# Mutations in a minibinder against a Rhodovulum helix-turn-helix protein

The target is a helix-turn-helix domain-containing protein from Rhodovulum.

Target sequence: MTDSYPKPPAHAAPYVDILGSALAVRFLMAFGGAELYWAENPGERSRVVQIVGVDLASALARADLPPRVPLAKPWLAACLAHEGLSVAEIARTLHASDVAVRGWLRKNPYRPSPAMWGDA

Starting binder sequence: QNYDFSDYRDRYRYAEDIYRYLVRNYSSLSDSDIYNILRYAAREYFRNAGGDASDFASYFYDLGYRYGDDYEEFYDLAWDAAEDVYEEEFGQ

Here is the predicted structure of the unmutated complex.
Amino acid sequence: MTDSYPKPPAHAAPYVDILGSALAVRFLMAFGGAELYWAENPGERSRVVQIVGVDLASALARADLPPRVPLAKPWLAACLAHEGLSVAEIARTLHASDVAVRGWLRKNPYRPSPAMWGDA
Amino acid sequence: QNYDFSDYRDRYRYAEDIYRYLVRNYSSLSDSDIYNILRYAAREYFRNAGGDASDFASYFYDLGYRYGDDYEEFYDLAWDAAEDVYEEEFGQ
Repeated sequence: MTDSYPKPPAHAAPYVDILGSALAVRFLMAFGGAELYWAENPGERSRVVQIVGVDLASALARADLPPRVPLAKPWLAACLAHEGLSVAEIARTLHASDVAVRGWLRKNPYRPSPAMWGDA
Repeated sequence: QNYDFSDYRDRYRYAEDIYRYLVRNYSSLSDSDIYNILRYAAREYFRNAGGDASDFASYFYDLGYRYGDDYEEFYDLAWDAAEDVYEEEFGQ
């Protein structure tokens, strides 16, 4: 089922398929670029469990995903804009410059219409 | 090496092999050479995997970060090359 979030790049798409867009955004913000050890029965101390919950953490572990989590800040920026964050808020959240965020948002052709962003 | 473009791991590896070629040869390549290599790579990607400029460029963003390079520059170059090719192949 398709949601209204921007379409993920192919290397991030499996995470969206499993988690849904909103949780995939949080997961990829937390772990993008990192290597994770995938435990099928993660305990409550697992940082993955703390973000997505035990059921979805287990689902990720069963999906035969590579250990390195993809980094996709341009897509994350589009998703956060879709959620209503300003450029400054996105920049702070993603540890990027306002200039970079503006560039990423200008380039993303899958951004929902302005009405989906709470249209100005 | 051959790539199975139905496998997202091979799509990434294709981009990684192009990226590593560019980095390895950076000092001997002109800006035009680099851009044309990215255009060639984007065309091969679109013909075999589909997708669009944002999909293709995202690999180079990730690779630039992974290898400690200027990932904004690589993202921008890959995006621009991919947009040009997409327009040439599928544009009006």

All structures and outcomes here are computational predictions, untested by experiment.

## 1. Tyr45 to Trp, Asp55 to Asn, Asp76 to Ser

In the starting binder, the first baseline, Tyr45 grazes target Ala10, Asp55 hydrogen-bonds to that residue's backbone, and Asp76 forms a salt bridge with target Lys107. The mutant shows far poorer predicted binding and is discarded. It cannot be placed reliably on the target. Removing two interacting carboxylates may be responsible, although no single mutation is isolated.

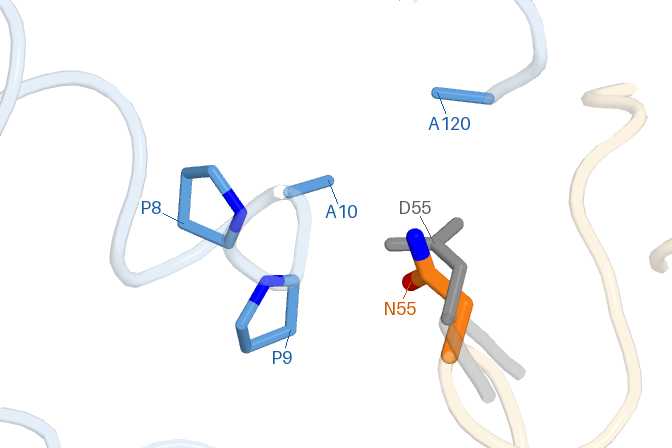
Asp55 to Asn near target Pro8, Pro9 and Ala10, with the old side chain gray, the new one orange and target residues blue. In every panel, a dashed line is a polar contact in that particular model; the text follows the consensus of the predictions, so the two can differ.

## 2. Tyr21 to Asp, Ile37 to Val, Ser54 to Tyr

Binder Tyr21 and Ile37 make no persistent target contact, while Ser54, on helix 3, brushes target Pro109. These mutations likely make a tighter binder, and the mutant becomes the baseline. Tyr54 hydrogen-bonds to the backbone of target Lys7 and lies against target Lys7, Pro8, Pro9, Asn108, Pro109 and Tyr110. Its ring probably helps by bridging two segments whose prolines suit aromatic packing.

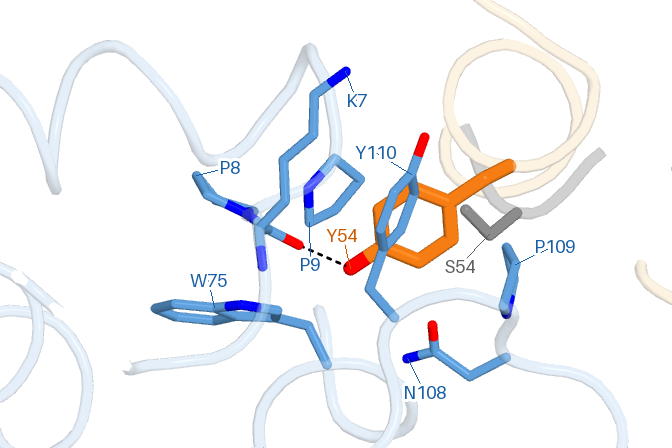
Ser54 to Tyr among target Lys7, Pro8, Pro9, Pro109 and Tyr110.

## 3. Val37 to Ile, Tyr54 to Ser

Two binder positions revert: Val37, which lacks stable target contacts, and Tyr54, which spans both proline-bearing segments. Relative to the baseline, the pair is predicted to disfavor complex formation and is dropped. Ser54 only skims target Pro9 and Asn108. Since binder Asp21 remains, it cannot by itself explain the earlier gain, and Tyr54 is the likeliest source.

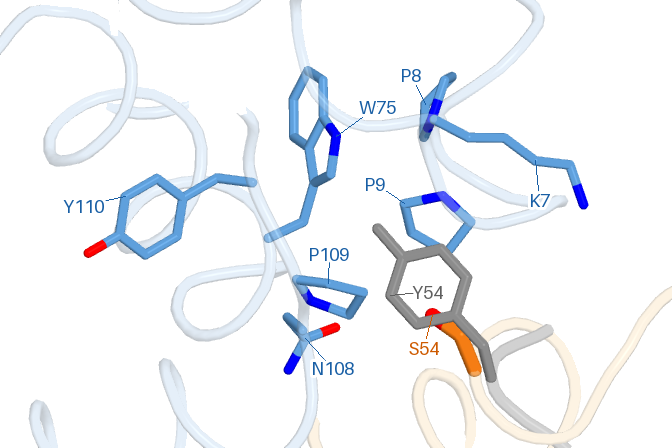
Tyr54 to Ser near target Pro9, Asn108 and Pro109.

## 4. Ser58 to Gly, Arg66 to Phe

On binder helix 3, Ser58 rests on target Pro9, and Arg66 lies against the like-charged target Arg68. The mutant's predicted affinity exceeds that of the baseline, so both mutations are kept. Phe66 contacts target Gly33, Arg68 and Leu71, and the Gly58 backbone hydrogen-bonds to target His11. Binder Asp62 trades its salt bridge with target Arg68 for hydrogen bonds to target His11 and the Ala72 backbone. Relief of charge repulsion and a closer approach at glycine may both contribute.

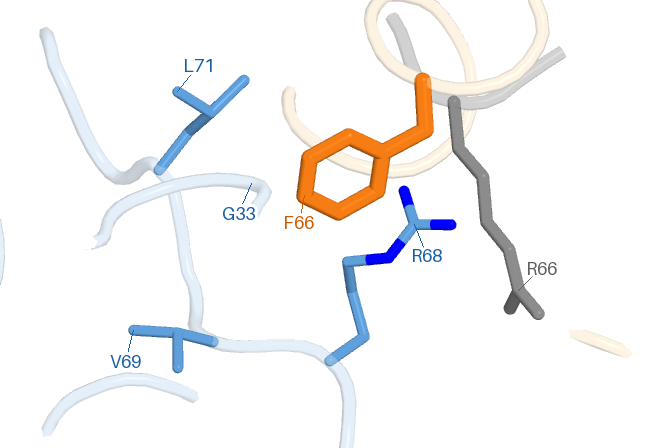
Arg66 to Phe beside target Gly33, Arg68 and Leu71.

## 5. Phe66 to Trp, Glu72 to Asp, Trp79 to Tyr

Binder Phe66 covers target Gly33, Arg68 and Leu71. On helix 4, Glu72 has no lasting contact and Trp79 meets target Lys107 and Pro109. Predicted binding is severely impaired, and the baseline stands. Trp66 leaves target Leu71 for Ala34 and Glu35, while Tyr79 loses target Pro109. Asp72 and Tyr79 gain hydrogen bonds to target Trp104 and the Lys107 backbone, respectively, but binder Tyr54 loses target Lys7. The altered ring sizes may shift the binder out of register.

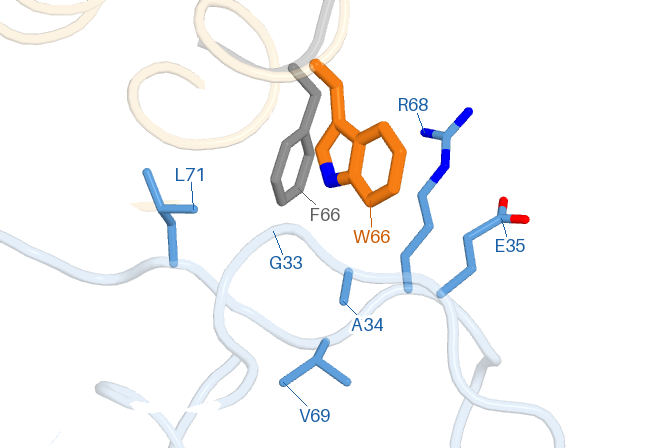
Phe66 to Trp near target Gly33, Ala34, Glu35, Arg68 and Leu71.

## 6. Tyr8 to Phe, Tyr59 to Val

Tyr8, on binder helix 1, hydrogen-bonds to the target His11 backbone and touches target His11, Pro14, Leu65 and Pro66. Binder Tyr59 covers target Ala10 and His11. With both mutations in place, modelled engagement is far worse than for the baseline, and neither is kept. Phe8 loses target His11, and Val59 loses target Ala10. The missing hydroxyl and the smaller side chain plausibly loosen the hold on this target helix.

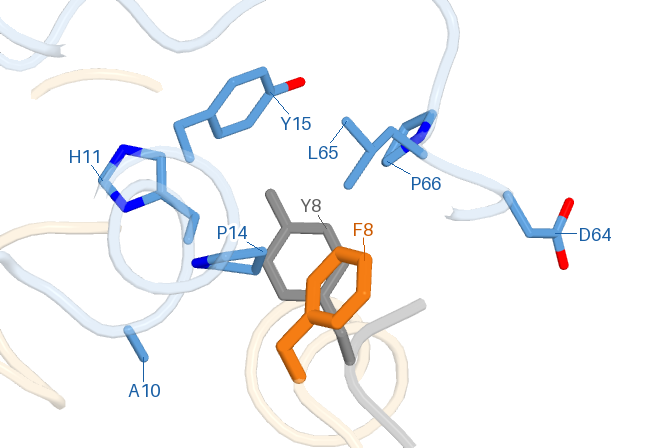
Tyr8 to Phe near target His11, Pro14, Leu65 and Pro66.

## 7. Gly58 to Asn, Phe66 to Leu

Binder Gly58 bonds through its backbone to target His11, and Phe66 spans target Gly33, Arg68 and Leu71. The mutant shows much poorer computed binding and is set aside. Asn58 touches target Pro9 but lacks the hydrogen bond, Leu66 reaches only target Arg68, and binder Tyr8 loses target His11. Asparagine may hold helix 3 away, while leucine covers less surface than the ring.

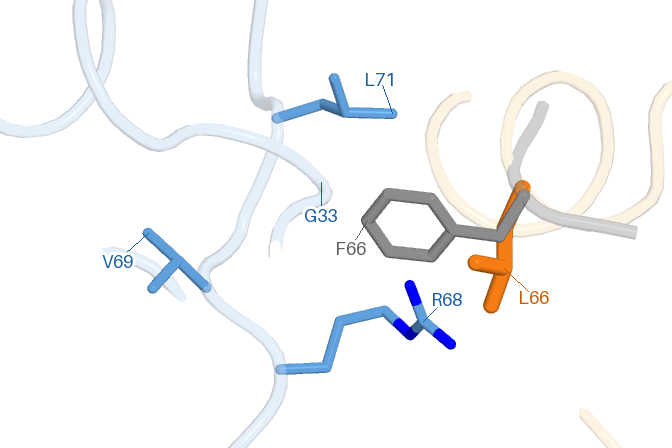
Phe66 to Leu beside target Gly33, Arg68 and Leu71.

## 8. Tyr8 to Trp, Arg9 to Met

Binder Tyr8 touches target His11, Pro14, Leu65 and Pro66. Its neighbor Arg9 forms a salt bridge with target Asp64 and bonds to the backbones of target Asp64 and Leu65. The mutations likely make a looser binder and are not retained. Trp8 touches only target His11, and Met9 finds no stable partner, suggesting that helix 1 loses much of its grip on the target loop.

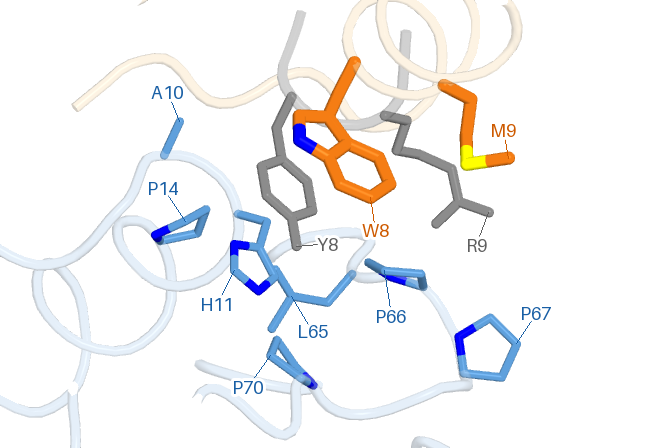
Tyr8 to Trp and Arg9 to Met near target His11, Pro14, Leu65 and Pro66.

## 9. Tyr8 to Ala, Asp62 to Asn

Both binder residues hydrogen-bond to target His11, and Asp62 also bonds to the backbones of target Leu71 and Ala72. In the prediction, the pair strongly disfavors complex formation, leaving the baseline in place. Ala8 has no persistent contact, and Asn62 retains only target Leu71. Beyond the lost ring, an amide probably cannot accept all the hydrogen bonds that the carboxylate does.

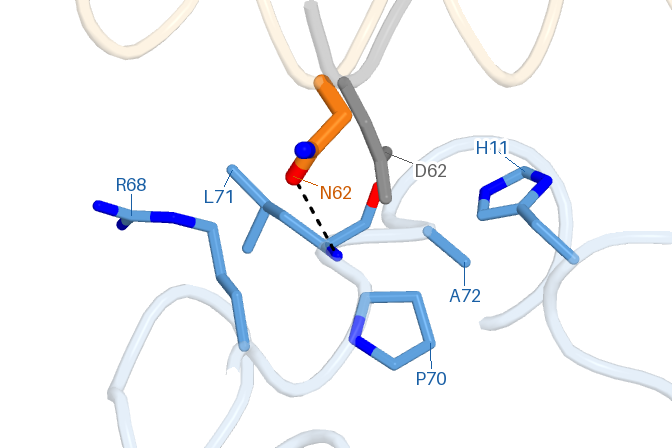
Asp62 to Asn near target His11, Leu71 and Ala72.

## 10. Tyr54 to Leu, Asp76 to Tyr

Binder Tyr54 bridges the target segments around Pro9 and Pro109, while Asp76 only brushes target Lys107 in this baseline. Predicted affinity trails far behind the baseline, and the mutant is dropped. Leu54 keeps just those two prolines. Tyr76 contacts target Gly103 and Lys107, and salt bridges appear elsewhere, but these apparently cannot replace the reach and hydrogen bond of Tyr54.

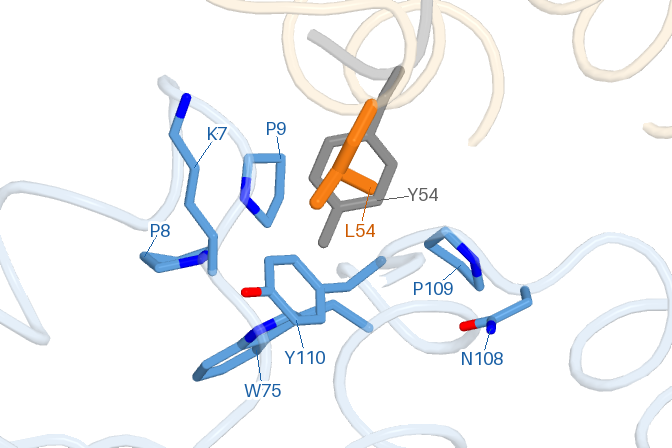
Tyr54 to Leu among target Lys7, Pro9, Pro109 and Tyr110.

## 11. Asp55 to Met, Trp79 to Gln

Binder Asp55 bonds to the target Ala10 backbone, and Trp79 lies against target Lys107 and Pro109. Computed binding is greatly impaired, so the baseline is unchanged. No dependable arrangement of the complex emerges. Methionine cannot reproduce the aspartate's hydrogen bonding and glutamine lacks a broad ring, either of which could matter.

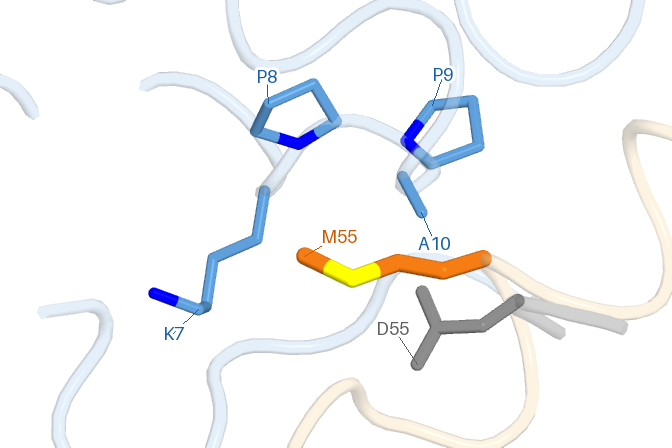
Asp55 to Met near target Pro8, Pro9 and Ala10.

## 12. Tyr45 to Phe, Tyr54 to Asn, Tyr65 to Gly

Binder Tyr45 grazes target Ala10, Tyr54 sits among the target prolines, and Tyr65 rests on target Leu71. With these mutations in place, the target is predicted to be engaged worse than by the baseline, and none is kept. Phe45 makes no stable contact, Asn54 touches only target Pro9 and Pro109, and Gly65 hardly reaches target Leu71. Reduced aromatic packing is a likely cause.

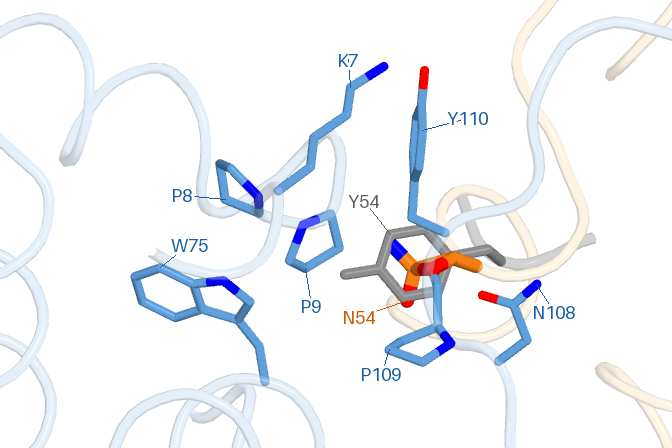
Tyr54 to Asn among target Lys7, Pro9, Asn108 and Pro109.

## 13. Tyr54 to Glu, Tyr61 to Ile, Tyr65 to Phe

Along binder helix 3, Tyr54 bonds to target Lys7, Tyr61 contacts target Leu71, Lys73, Pro74 and Trp104, and Tyr65 also meets target Leu71. The mutant shows far poorer predicted binding and is discarded. Its placement is too uncertain to assign contacts. Losing the two extensively packed rings at 54 and 61 may be the main cost.

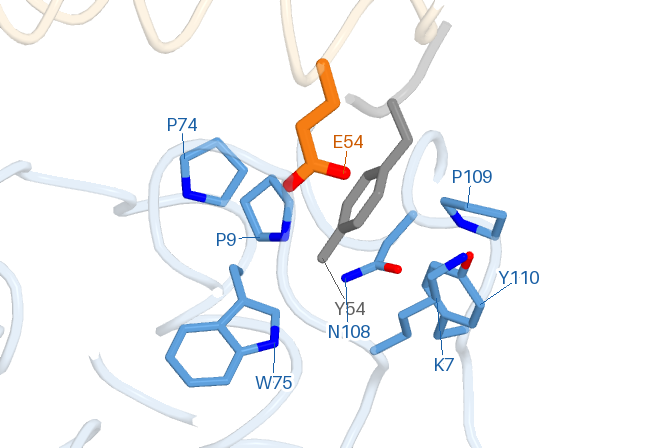
Tyr54 to Glu near target Lys7, Pro9, Trp75 and Pro109.

## 14. Asp55 to Glu, Asp62 to Leu

Binder Asp55 hydrogen-bonds to target Ala10, and Asp62 to target His11, Leu71 and Ala72. Relative to the baseline, the pair is expected to strongly disfavor complex formation and is rejected. No well-defined complex results. Leucine cannot form side-chain hydrogen bonds, and glutamate may be too long despite preserving the charge.

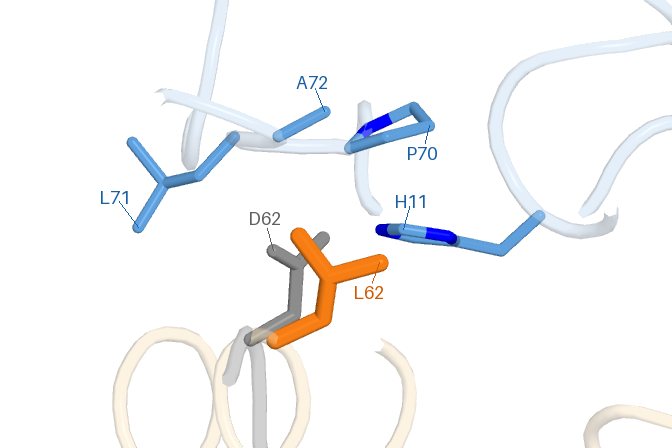
Asp62 to Leu, superimposed on the baseline pose, near target His11, Leu71 and Ala72.

## 15. Arg9 to Asn, Glu72 to Asp

Binder Arg9 engages target Asp64 and Leu65, while Glu72 has no steady partner. The mutant's computed affinity exceeds that of the baseline, which it replaces. Asn9 keeps only a hydrogen bond to the target Asp64 backbone, and Asp72 grazes target Trp104. With a salt bridge lost, the contacts do not explain the gain.

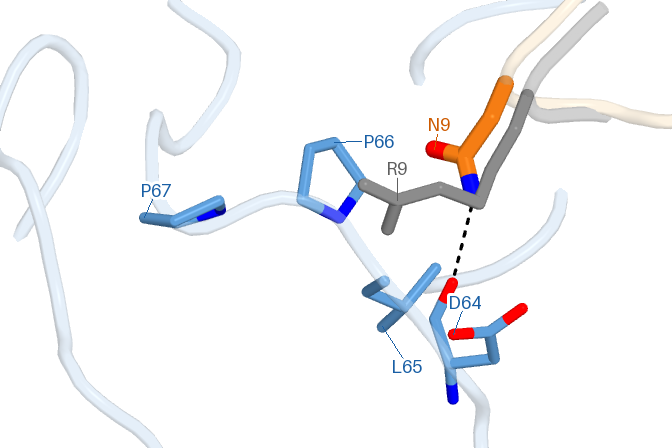
Arg9 to Asn beside target Asp64, Leu65 and Pro66.

## 16. Tyr54 to Phe, Phe66 to His

Binder Tyr54 bonds to the target Lys7 backbone, and Phe66 covers target Gly33, Arg68 and Leu71. Predicted binding is sharply impaired, and neither mutation is kept. The mutant has no reliable bound position. The lost hydroxyl at 54, the smaller and more polar ring at 66, or both could be responsible.

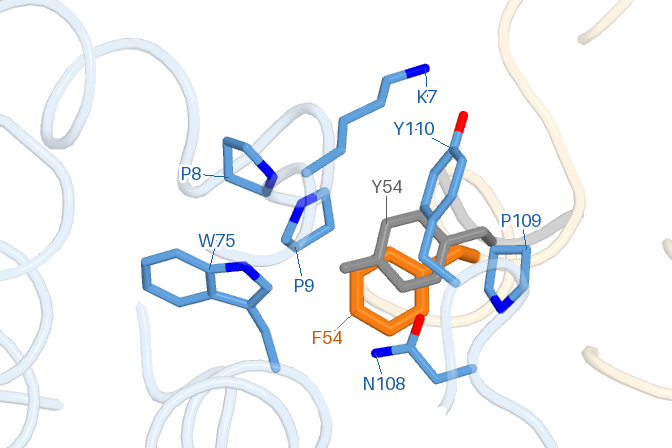
Tyr54 to Phe among target Lys7, Pro8, Pro9 and Pro109.

## 17. Asp55 to Met, Phe66 to Thr, Asp76 to Thr

Binder Asp55 bonds to target Ala10, Phe66 lies over target Arg68 and Leu71, and Asp76 forms a salt bridge with target Lys107 in this baseline. With these mutations in place, modelled engagement is far worse, and the baseline stays. New contacts cannot be assigned with confidence, perhaps because three separate attachment points are disturbed at once.

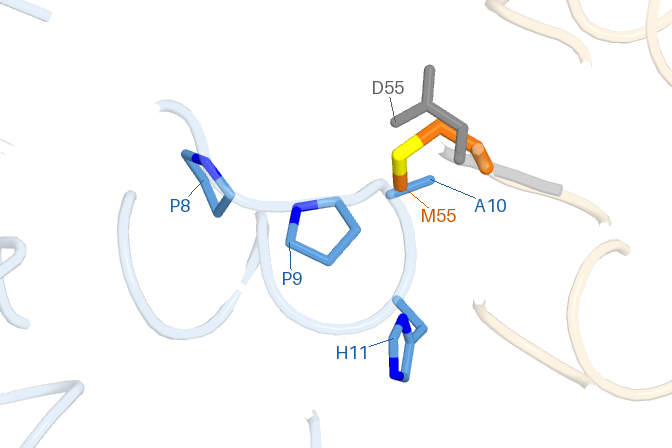
Asp55 to Met, superimposed on the baseline pose, near target Pro9, Ala10 and His11.

## 18. Asn9 to Arg, Glu89 to Asp

Binder Asn9 bonds to the target Asp64 backbone, while Glu89, on helix 4, makes no persistent contact. The mutant shows poorer predicted binding and is dropped. Arg9 regains its salt bridge with target Asp64 and reaches target Leu65 and Pro66, so contacts again fail to explain the outcome. Together with mutant 15, this suggests a preference for asparagine, possibly because a long, flexible side chain is costly to immobilize, though both comparisons include a second mutation.

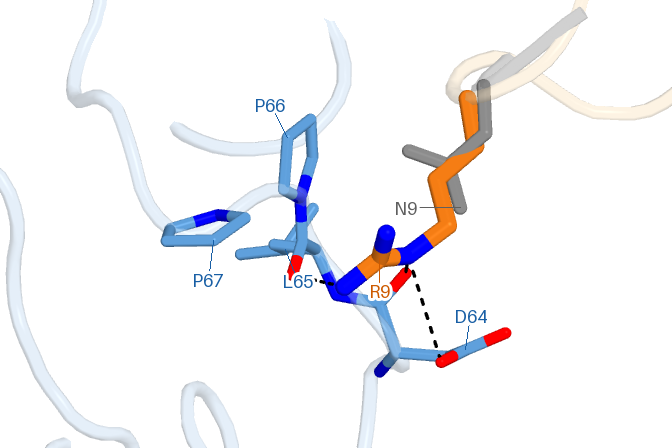
Asn9 to Arg beside target Asp64, Leu65 and Pro66.

## Final design and target preferences

The best design is mutant 15, predicted to bind far better than the start and with a confidently modelled interface. It carries Arg9 to Asn, Tyr21 to Asp, Ile37 to Val, Ser54 to Tyr, Ser58 to Gly, Arg66 to Phe and Glu72 to Asp.

Final binder sequence: QNYDFSDYNDRYRYAEDIYRDLVRNYSSLSDSDIYNVLRYAAREYFRNAGGDAYDFAGYFYDLGYFYGDDYDEFYDLAWDAAEDVYEEEFGQ

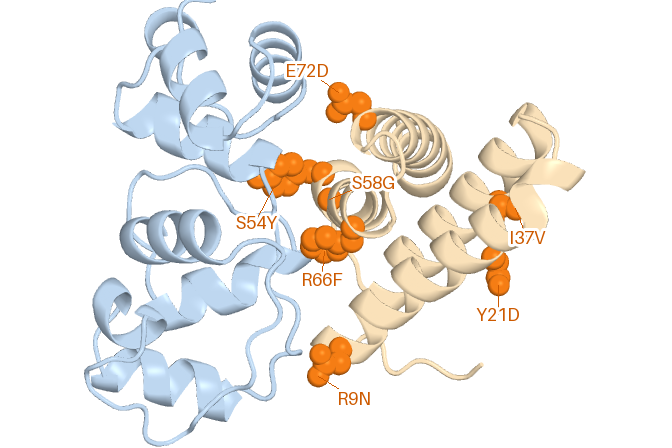
The final complex, with the target pale blue, the binder pale orange and side chains that differ from the start as orange spheres.

Because every mutant combines mutations, preferences at single positions are inferred. On binder helix 3, the predictions favor aromatic packing: Tyr54 between the target's proline-bearing segments, Tyr61 and Tyr65 around target Leu71, and Phe66 over target Arg68. Among these rings they favor compact hydrogen-bonding residues, with Asp55 at target Ala10, Gly58 at target His11, and Asp62 linking that histidine to the backbone of target Leu71 and Ala72.

On the flanks, they favor binder Tyr8 against target His11, the short polar Asn9 at target Asp64, and Trp79 with the acidic Asp76 beside target Lys107. They argue against replacing Tyr8 or Tyr54 even with other aromatics, altering Asp55 or Asp62, enlarging Gly58, and putting a positive charge or a differently sized side chain at binder position 66. Extra salt bridges alone do not reliably improve predicted binding.